The starting design is a nanobody that sits against a loop-rich face of its target, a CdiI immunity protein domain-containing protein.

Target sequence: MREIRFFPDWGRKEPLWESDAYDYAVRGSDLSISPQLQADLRSYMRFWHEHFHEEDEWDSVLSKNHFSDEGSRLIRELSEQLKGCAVIVDERDEYARE

Starting nanobody: QVQLQESGGGLVQPGGSLRLSCAASGFTFRRSIMSWVRQAPGEGREWVSTIDARSFLTYYADSVKGRFTIARDNVKNTLYLLMDSLKSDDTAVYYCAKNEDGGTQVEEAEYWGQGTQVTVSS

Predicted starting complex, target first:
Amino acid sequence: MREIRFFPDWGRKEPLWESDAYDYAVRGSDLSISPQLQADLRSYMRFWHEHFHEEDEWDSVLSKNHFSDEGSRLIRELSEQLKGCAVIVDERDEYARE
Amino acid sequence: QVQLQESGGGLVQPGGSLRLSCAASGFTFRRSIMSWVRQAPGEGREWVSTIDARSFLTYYADSVKGRFTIARDNVKNTLYLLMDSLKSDDTAVYYCAKNEDGGTQVEEAEYWGQGTQVTVSS
Repeated sequence: MREIRFFPDWGRKEPLWESDAYDYAVRGSDLSISPQLQADLRSYMRFWHEHFHEEDEWDSVLSKNHFSDEGSRLIRELSEQLKGCAVIVDERDEYARE
Repeated sequence: QVQLQESGGGLVQPGGSLRLSCAASGFTFRRSIMSWVRQAPGEGREWVSTIDARSFLTYYADSVKGRFTIARDNVKNTLYLLMDSLKSDDTAVYYCAKNEDGGTQVEEAEYWGQGTQVTVSS
């Protein structure tokens, strides 16, 4: 069973990673997931690149809350569409830095 | 304009070590995924290693795992490749690359340096 890690990082277009795979950077188009979910994953990262900053972090509380809520929704949707094929590991809090 | 300048290559004996550097300018280095790739004579480019921008997670091709270490200094805008236990198969031109979306498919990278030659003598 594949283990797909979920977290945002600079430069990525989707928040998906797979350890021990030759291509560790997972692309939504390579997964058996709906086109809408693929688009939502990319929008999630665009939002992060646009609203999250190294020095000030979130540009507003609304942006922070939206990102948190959307991340949780996406993890649920990924888990549902990939049930039996992959497990989604939420690592959003593992790489927070100051 | 993206600029990448590799240095630190040279001639070394099997089992030896080298440290490659890549000076970066013209883009926001601390927000970029950075990779090393190499090209041996008569062959295509081969992905060697990648380091993420914020998490600093590292990834290595099986052929170099355990022998090479990628590192970055976001203050100096510099990427490094520390190479130990070098073998003749490591002889190649090594390139620094700005990796546009992560992963190992770096032959489509838009920006490459000039490369630095590493030769492991027989």

Every structure and every verdict on binding here is computed rather than measured. Residues are numbered sequentially along each chain, without an antibody scheme.

The nanobody's CDR2 loop hydrogen-bonds to target D9 and lies against aromatic target residues, including F7, W10 and W17. CDR1 forms salt bridges with target E54, while CDR3 reaches target R12, D23 and Y24. Each design is made from, and compared with, the current lead, which at first is this nanobody.

With R30G+R54M, predicted engagement of the target wanes sharply. In the lead, R30 pairs with target E54, and R54 rests against target W10, W48 and F52. The variant has no reliable pose. Losing these arginine contacts may be the cause, but the two mutations cannot be separated.

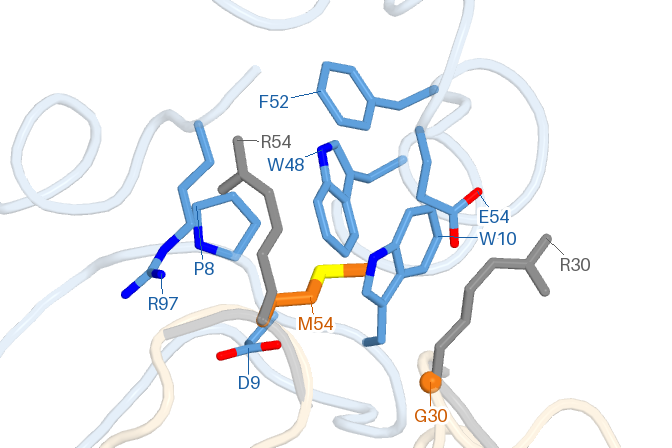
R30G+R54M laid onto the earlier pose, with old side chains gray, new ones orange and target residues, including W10, W48 and E54, blue. Only one of the repeated predictions is pictured each time, with dashes for its possible hydrogen bonds; the text follows the consensus of the predictions, so the two can differ.

For L57R, predicted affinity declines from the current lead. The leucine lies against target F7 and Y95, a natural setting for a hydrophobic side chain. The arginine variant cannot be placed with confidence, so its contacts offer no explanation.

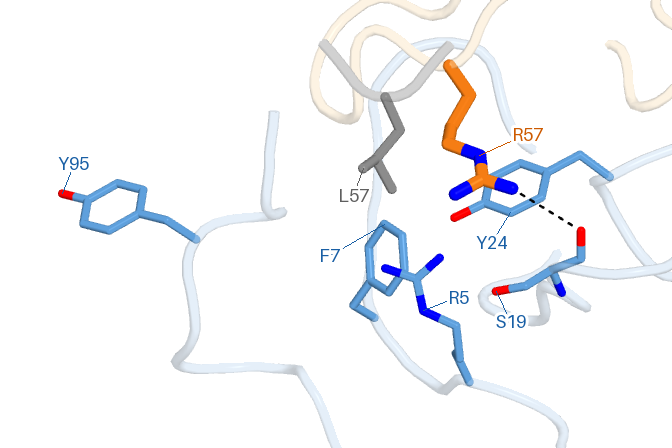
L57R with target R5, F7 and Y95.

Binding under A53V+F56Q is predicted to be badly impaired. Binder A53 tucks against target W10, whereas F56 has no steady partner. Valine might crowd a snug site, but the new pose is uncertain and either mutation could be responsible.

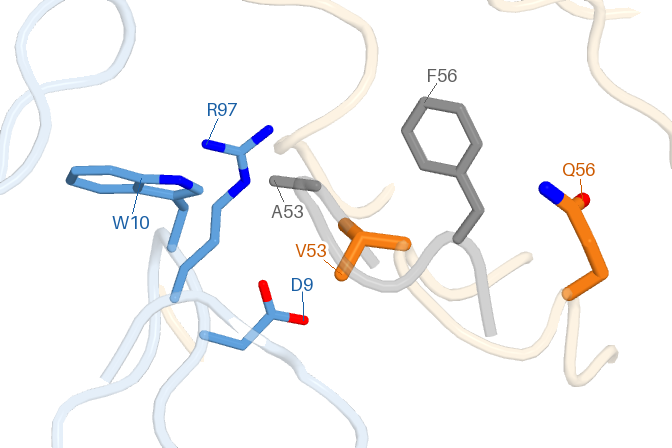
A53V+F56Q with target D9, W10 and R97.

Modelled engagement by the N99D variant drops steeply. N99, in CDR3, makes no lasting contact with the target, and the mutant finds no dependable pose. The contacts do not explain this loss.

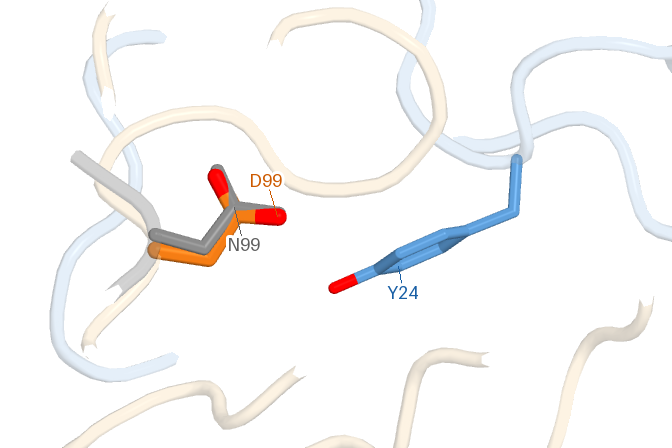
N99D with target Y24.

D101W+G103L puts expected affinity far below the current lead. Binder D101 forms a salt bridge with target R12 and hydrogen-bonds to the backbone of target K13, while the G103 backbone bonds to target Y24. No clear pose emerges afterward. The lost charge or the added bulk could unsettle CDR3.

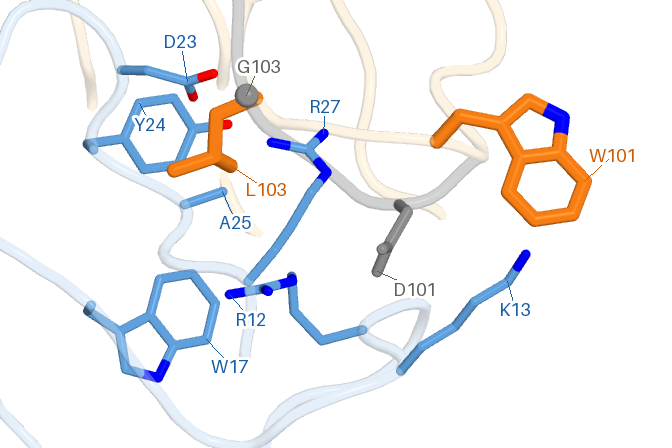
D101W+G103L laid onto the earlier pose, with target R12, K13 and Y24.

Under R54N+Y59F, computed binding is severely impaired, and the placement is unreliable. Asparagine has much less reach than the arginine that spans target W10, W48 and F52. Phenylalanine keeps the ring that meets target Y24 but drops its hydroxyl. Either loss may matter.

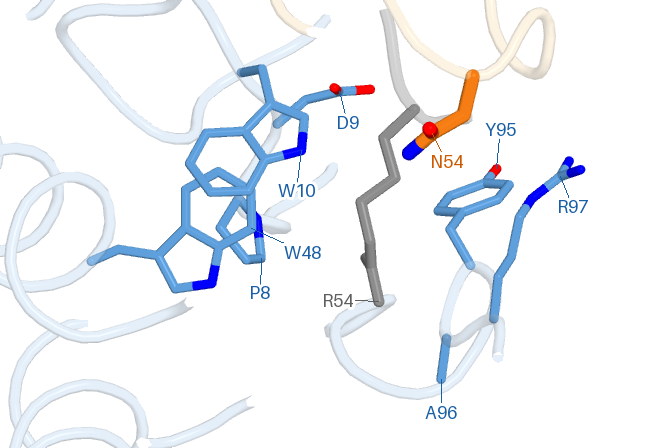
R54N laid onto the earlier pose, with target D9, W10 and W48.

With A53K+N99R, predicted engagement falls a long way. A long, charged lysine replaces the alanine beside target W10, and arginine enters a position with no steady contact. Crowding at binder position 53 is again plausible, though there is no trustworthy pose to check it against.

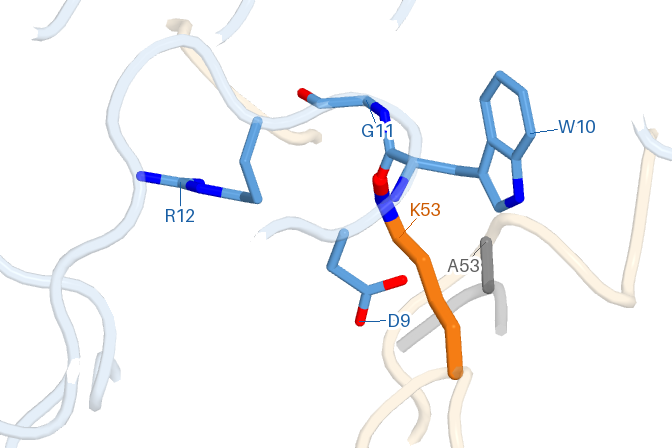
A53K with target D9, W10, G11 and R12.

For D52T+L57R, predicted affinity improves greatly, and this design becomes the current lead. Binder D52 holds a negative charge close to target D9. Threonine replaces that likely repulsion with a hydrogen bond and still rests on target W17. R57 keeps the contact with target F7, adds salt bridges to target E91 and E94, and hydrogen-bonds to target Y95. Hydrogen bonds also appear from binder T50 to target Y24 and from the A53 backbone to target D9.

Since L57R alone ranks worse than the start, D52T makes the difference, perhaps by letting CDR2 settle where the arginine can reach its acidic partners.

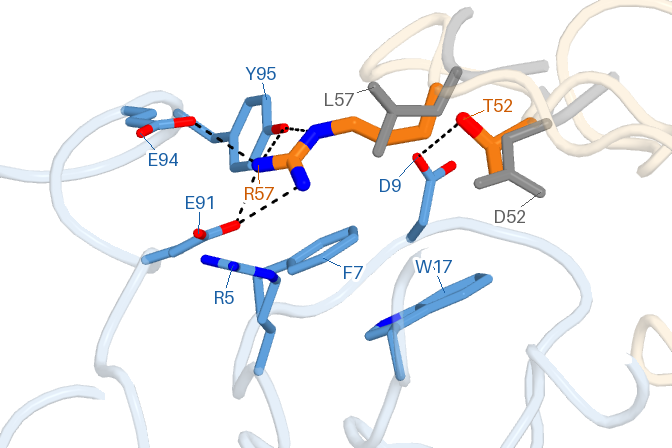
D52T+L57R with target F7, D9, W17, E91 and E94.

Binding under S55N+D101S is expected to be much weaker. In the lead, S55 hydrogen-bonds to target D9 through both backbone and side chain, and D101 pairs with target R12. The variant's pose is unresolved. Asparagine may fit poorly beside target D9, and serine cannot supply a salt bridge.

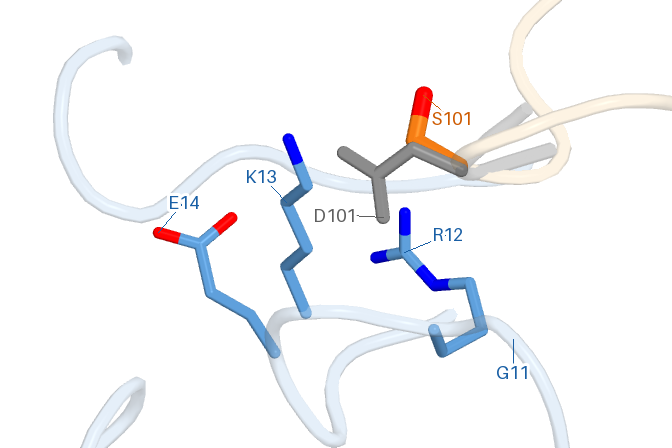
D101S with target G11, R12, K13 and E14.

Modelled engagement by T50I+Y59L wanes sharply. I50 still touches target Y24 but lacks the hydroxyl to bond with it. L59 meets target S19 and Y24 while losing the tyrosine's contact with target W17, and binder T104 leaves target Y22. Gains elsewhere, including a salt bridge from binder R54 to target E57, apparently do not compensate.

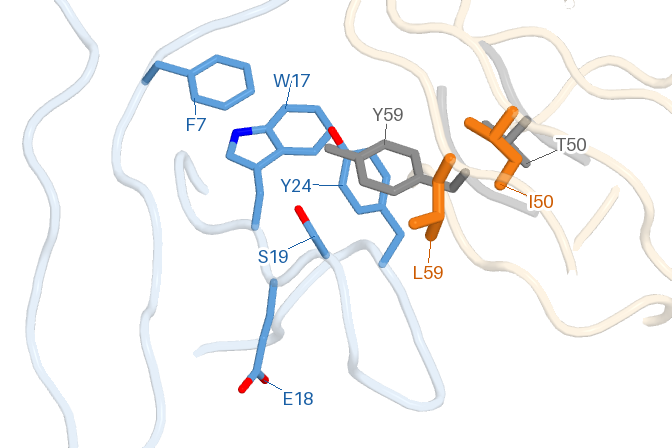
T50I+Y59L with target W17, S19 and Y24.

G103S+T104F brings a large decline in predicted affinity. Binder position 103 only grazes target Y24 as either residue. T104, however, hydrogen-bonds to target Y22 and nestles against Y22 and Y24, whereas F104 holds no steady contact. That points toward T104F without isolating it.

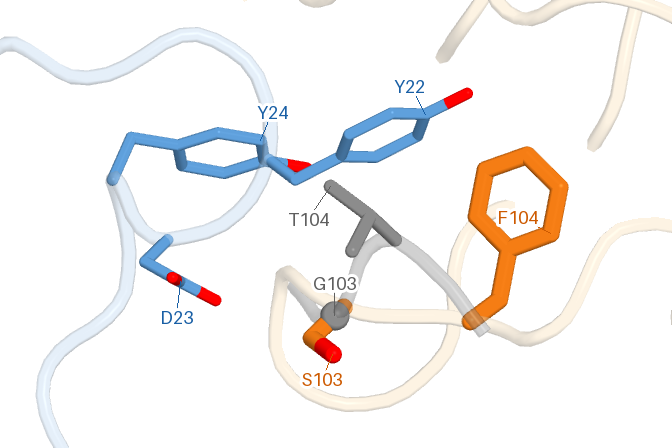
G103S+T104F with target Y22, D23 and Y24.

Under I33S+Y59W, computed binding is greatly impaired. Binder I33 lies against target G11 and R12, but the smaller serine merely brushes target W17. W59 keeps target W17 and Y24 and adds hydrogen bonds to the target backbone at E18 and S19. Elsewhere, salt bridges appear, but the A53 backbone loses its bond to target D9. The losses along this target loop may outweigh the gains.

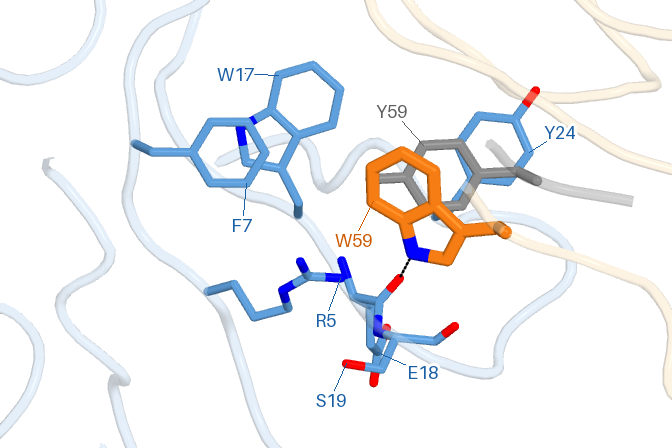
Y59W with target W17, E18, S19 and Y24.

With A109F, predicted engagement intensifies, and the mutation is carried forward. Neither alanine nor phenylalanine steadily touches the target from this CDR3 position. Binder T104 gains a hydrogen bond to target D23, so an indirect effect on loop shape is possible.

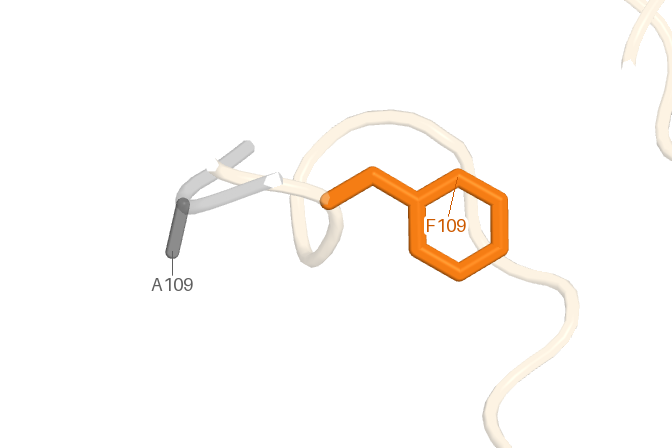
A109F, with the old binder laid onto the new pose and no target residue close enough to draw.

For R30N+G103S, expected affinity improves on the current lead, and both mutations are kept. N30 gives up the salt bridge to target E54 and only skims target W10, while S103, like the glycine, hardly meets target Y24 and R27. The backbone of binder D101 gains hydrogen bonds to target G11 and R27. Against that, binder R31, N99 and E108 lose polar links to target E54, Y24 and R27, respectively. A better-seated CDR3 could explain the result, but neither mutation can take sole credit.

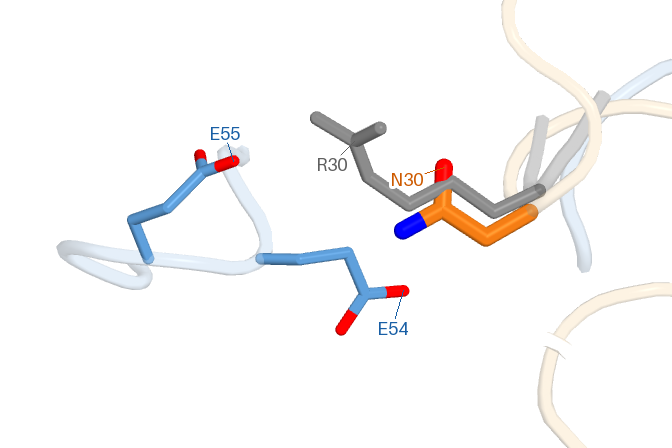
R30N with target E54 and E55.

Binding under R54K+Y59V is predicted to be impaired. Lysine keeps the positive charge, the backbone bond to target D9 and the contacts with target W10 and F52. It loses target W48 and the salt bridge that the lead's R54 makes with target E54. V59 retains target S19 and Y24 but no longer reaches W17. Both replacements may be too small for their sites.

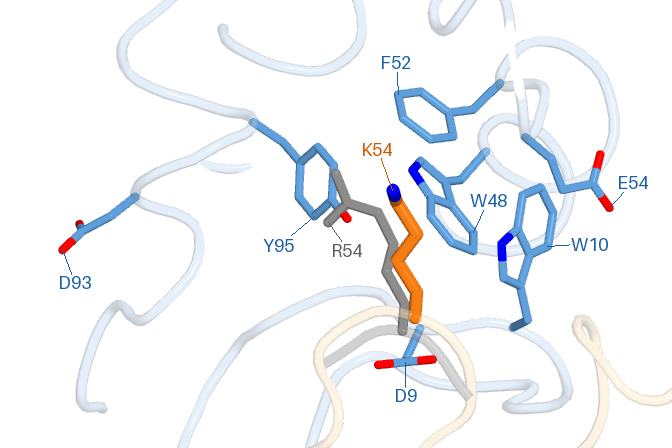
R54K with target D9, W10, W48, F52 and E54.

Modelled engagement by N30R+T104F drops steeply. Binder R30 and R31 regain their salt bridges to target E54. F104 touches target Y22 and D23, but loses the threonine's hydrogen bond to D23 and its contact with Y24. The A53 backbone also lets go of target D9, and binder D101 sits near the like charge of target E14. Both designs containing T104F fare poorly, which suggests that a small polar residue suits this position, although the mutation never appears alone.

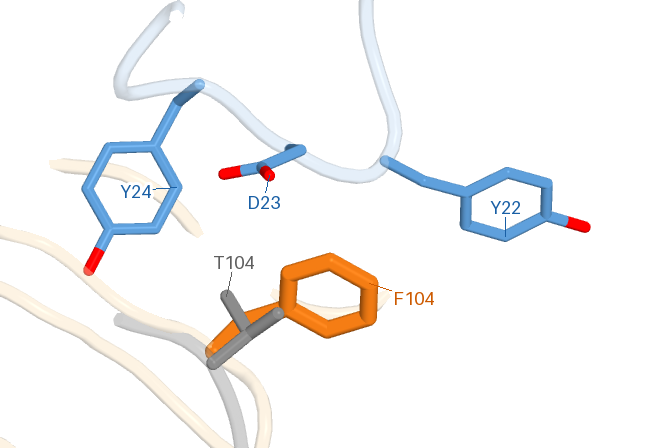
T104F with target Y22, D23 and Y24.

The best design overall carries R30N+D52T+L57R+G103S+A109F. Its predicted binding ranks far above the start, and its interface is modelled with confidence.

Final nanobody: QVQLQESGGGLVQPGGSLRLSCAASGFTFNRSIMSWVRQAPGEGREWVSTITARSFRTYYADSVKGRFTIARDNVKNTLYLLMDSLKSDDTAVYYCAKNEDGSTQVEEFEYWGQGTQVTVSS

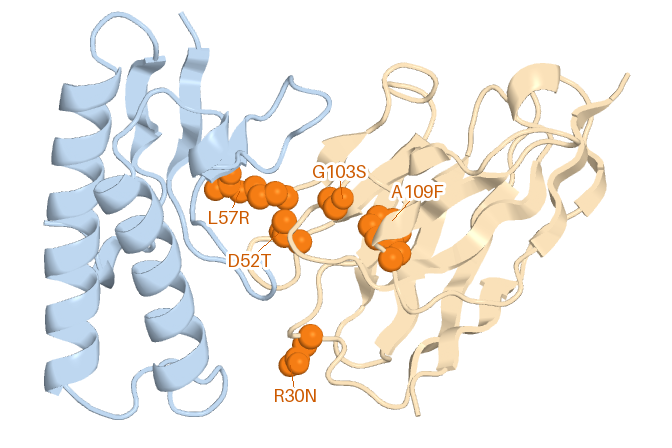
The final complex, with the target pale blue, the binder pale orange and side chains that differ from the start as orange spheres.

The predictions favor a CDR2 organized around target D9, with small hydroxyl side chains at binder positions 52 and 55 and backbone hydrogen bonds from A53 and R54. Arginine at 54 spans target W10, W48 and F52 and pairs with target E54. Arginine at 57 reaches target E91, but is favored only alongside T52.

Around target Y22, D23 and Y24, the preferred binder offers threonines at 50 and 104 for hydrogen bonding, with aromatic packing from W47 and Y59. Binder I33 covers target G11 and R12, and an acidic D101 pairs with target R12 and R27. Phenylalanine at binder position 109 helps without steady contact, while the CDR1 salt bridges appear dispensable.

The clearest things to avoid are an acid at binder position 52, beside target D9, and aspartate at 99. With less certainty, because the mutations come in pairs, the predictions also disfavor bulk at binder positions 53 and 104, shorter side chains at 33 and 54, replacing Y59, and losing the charge at 101.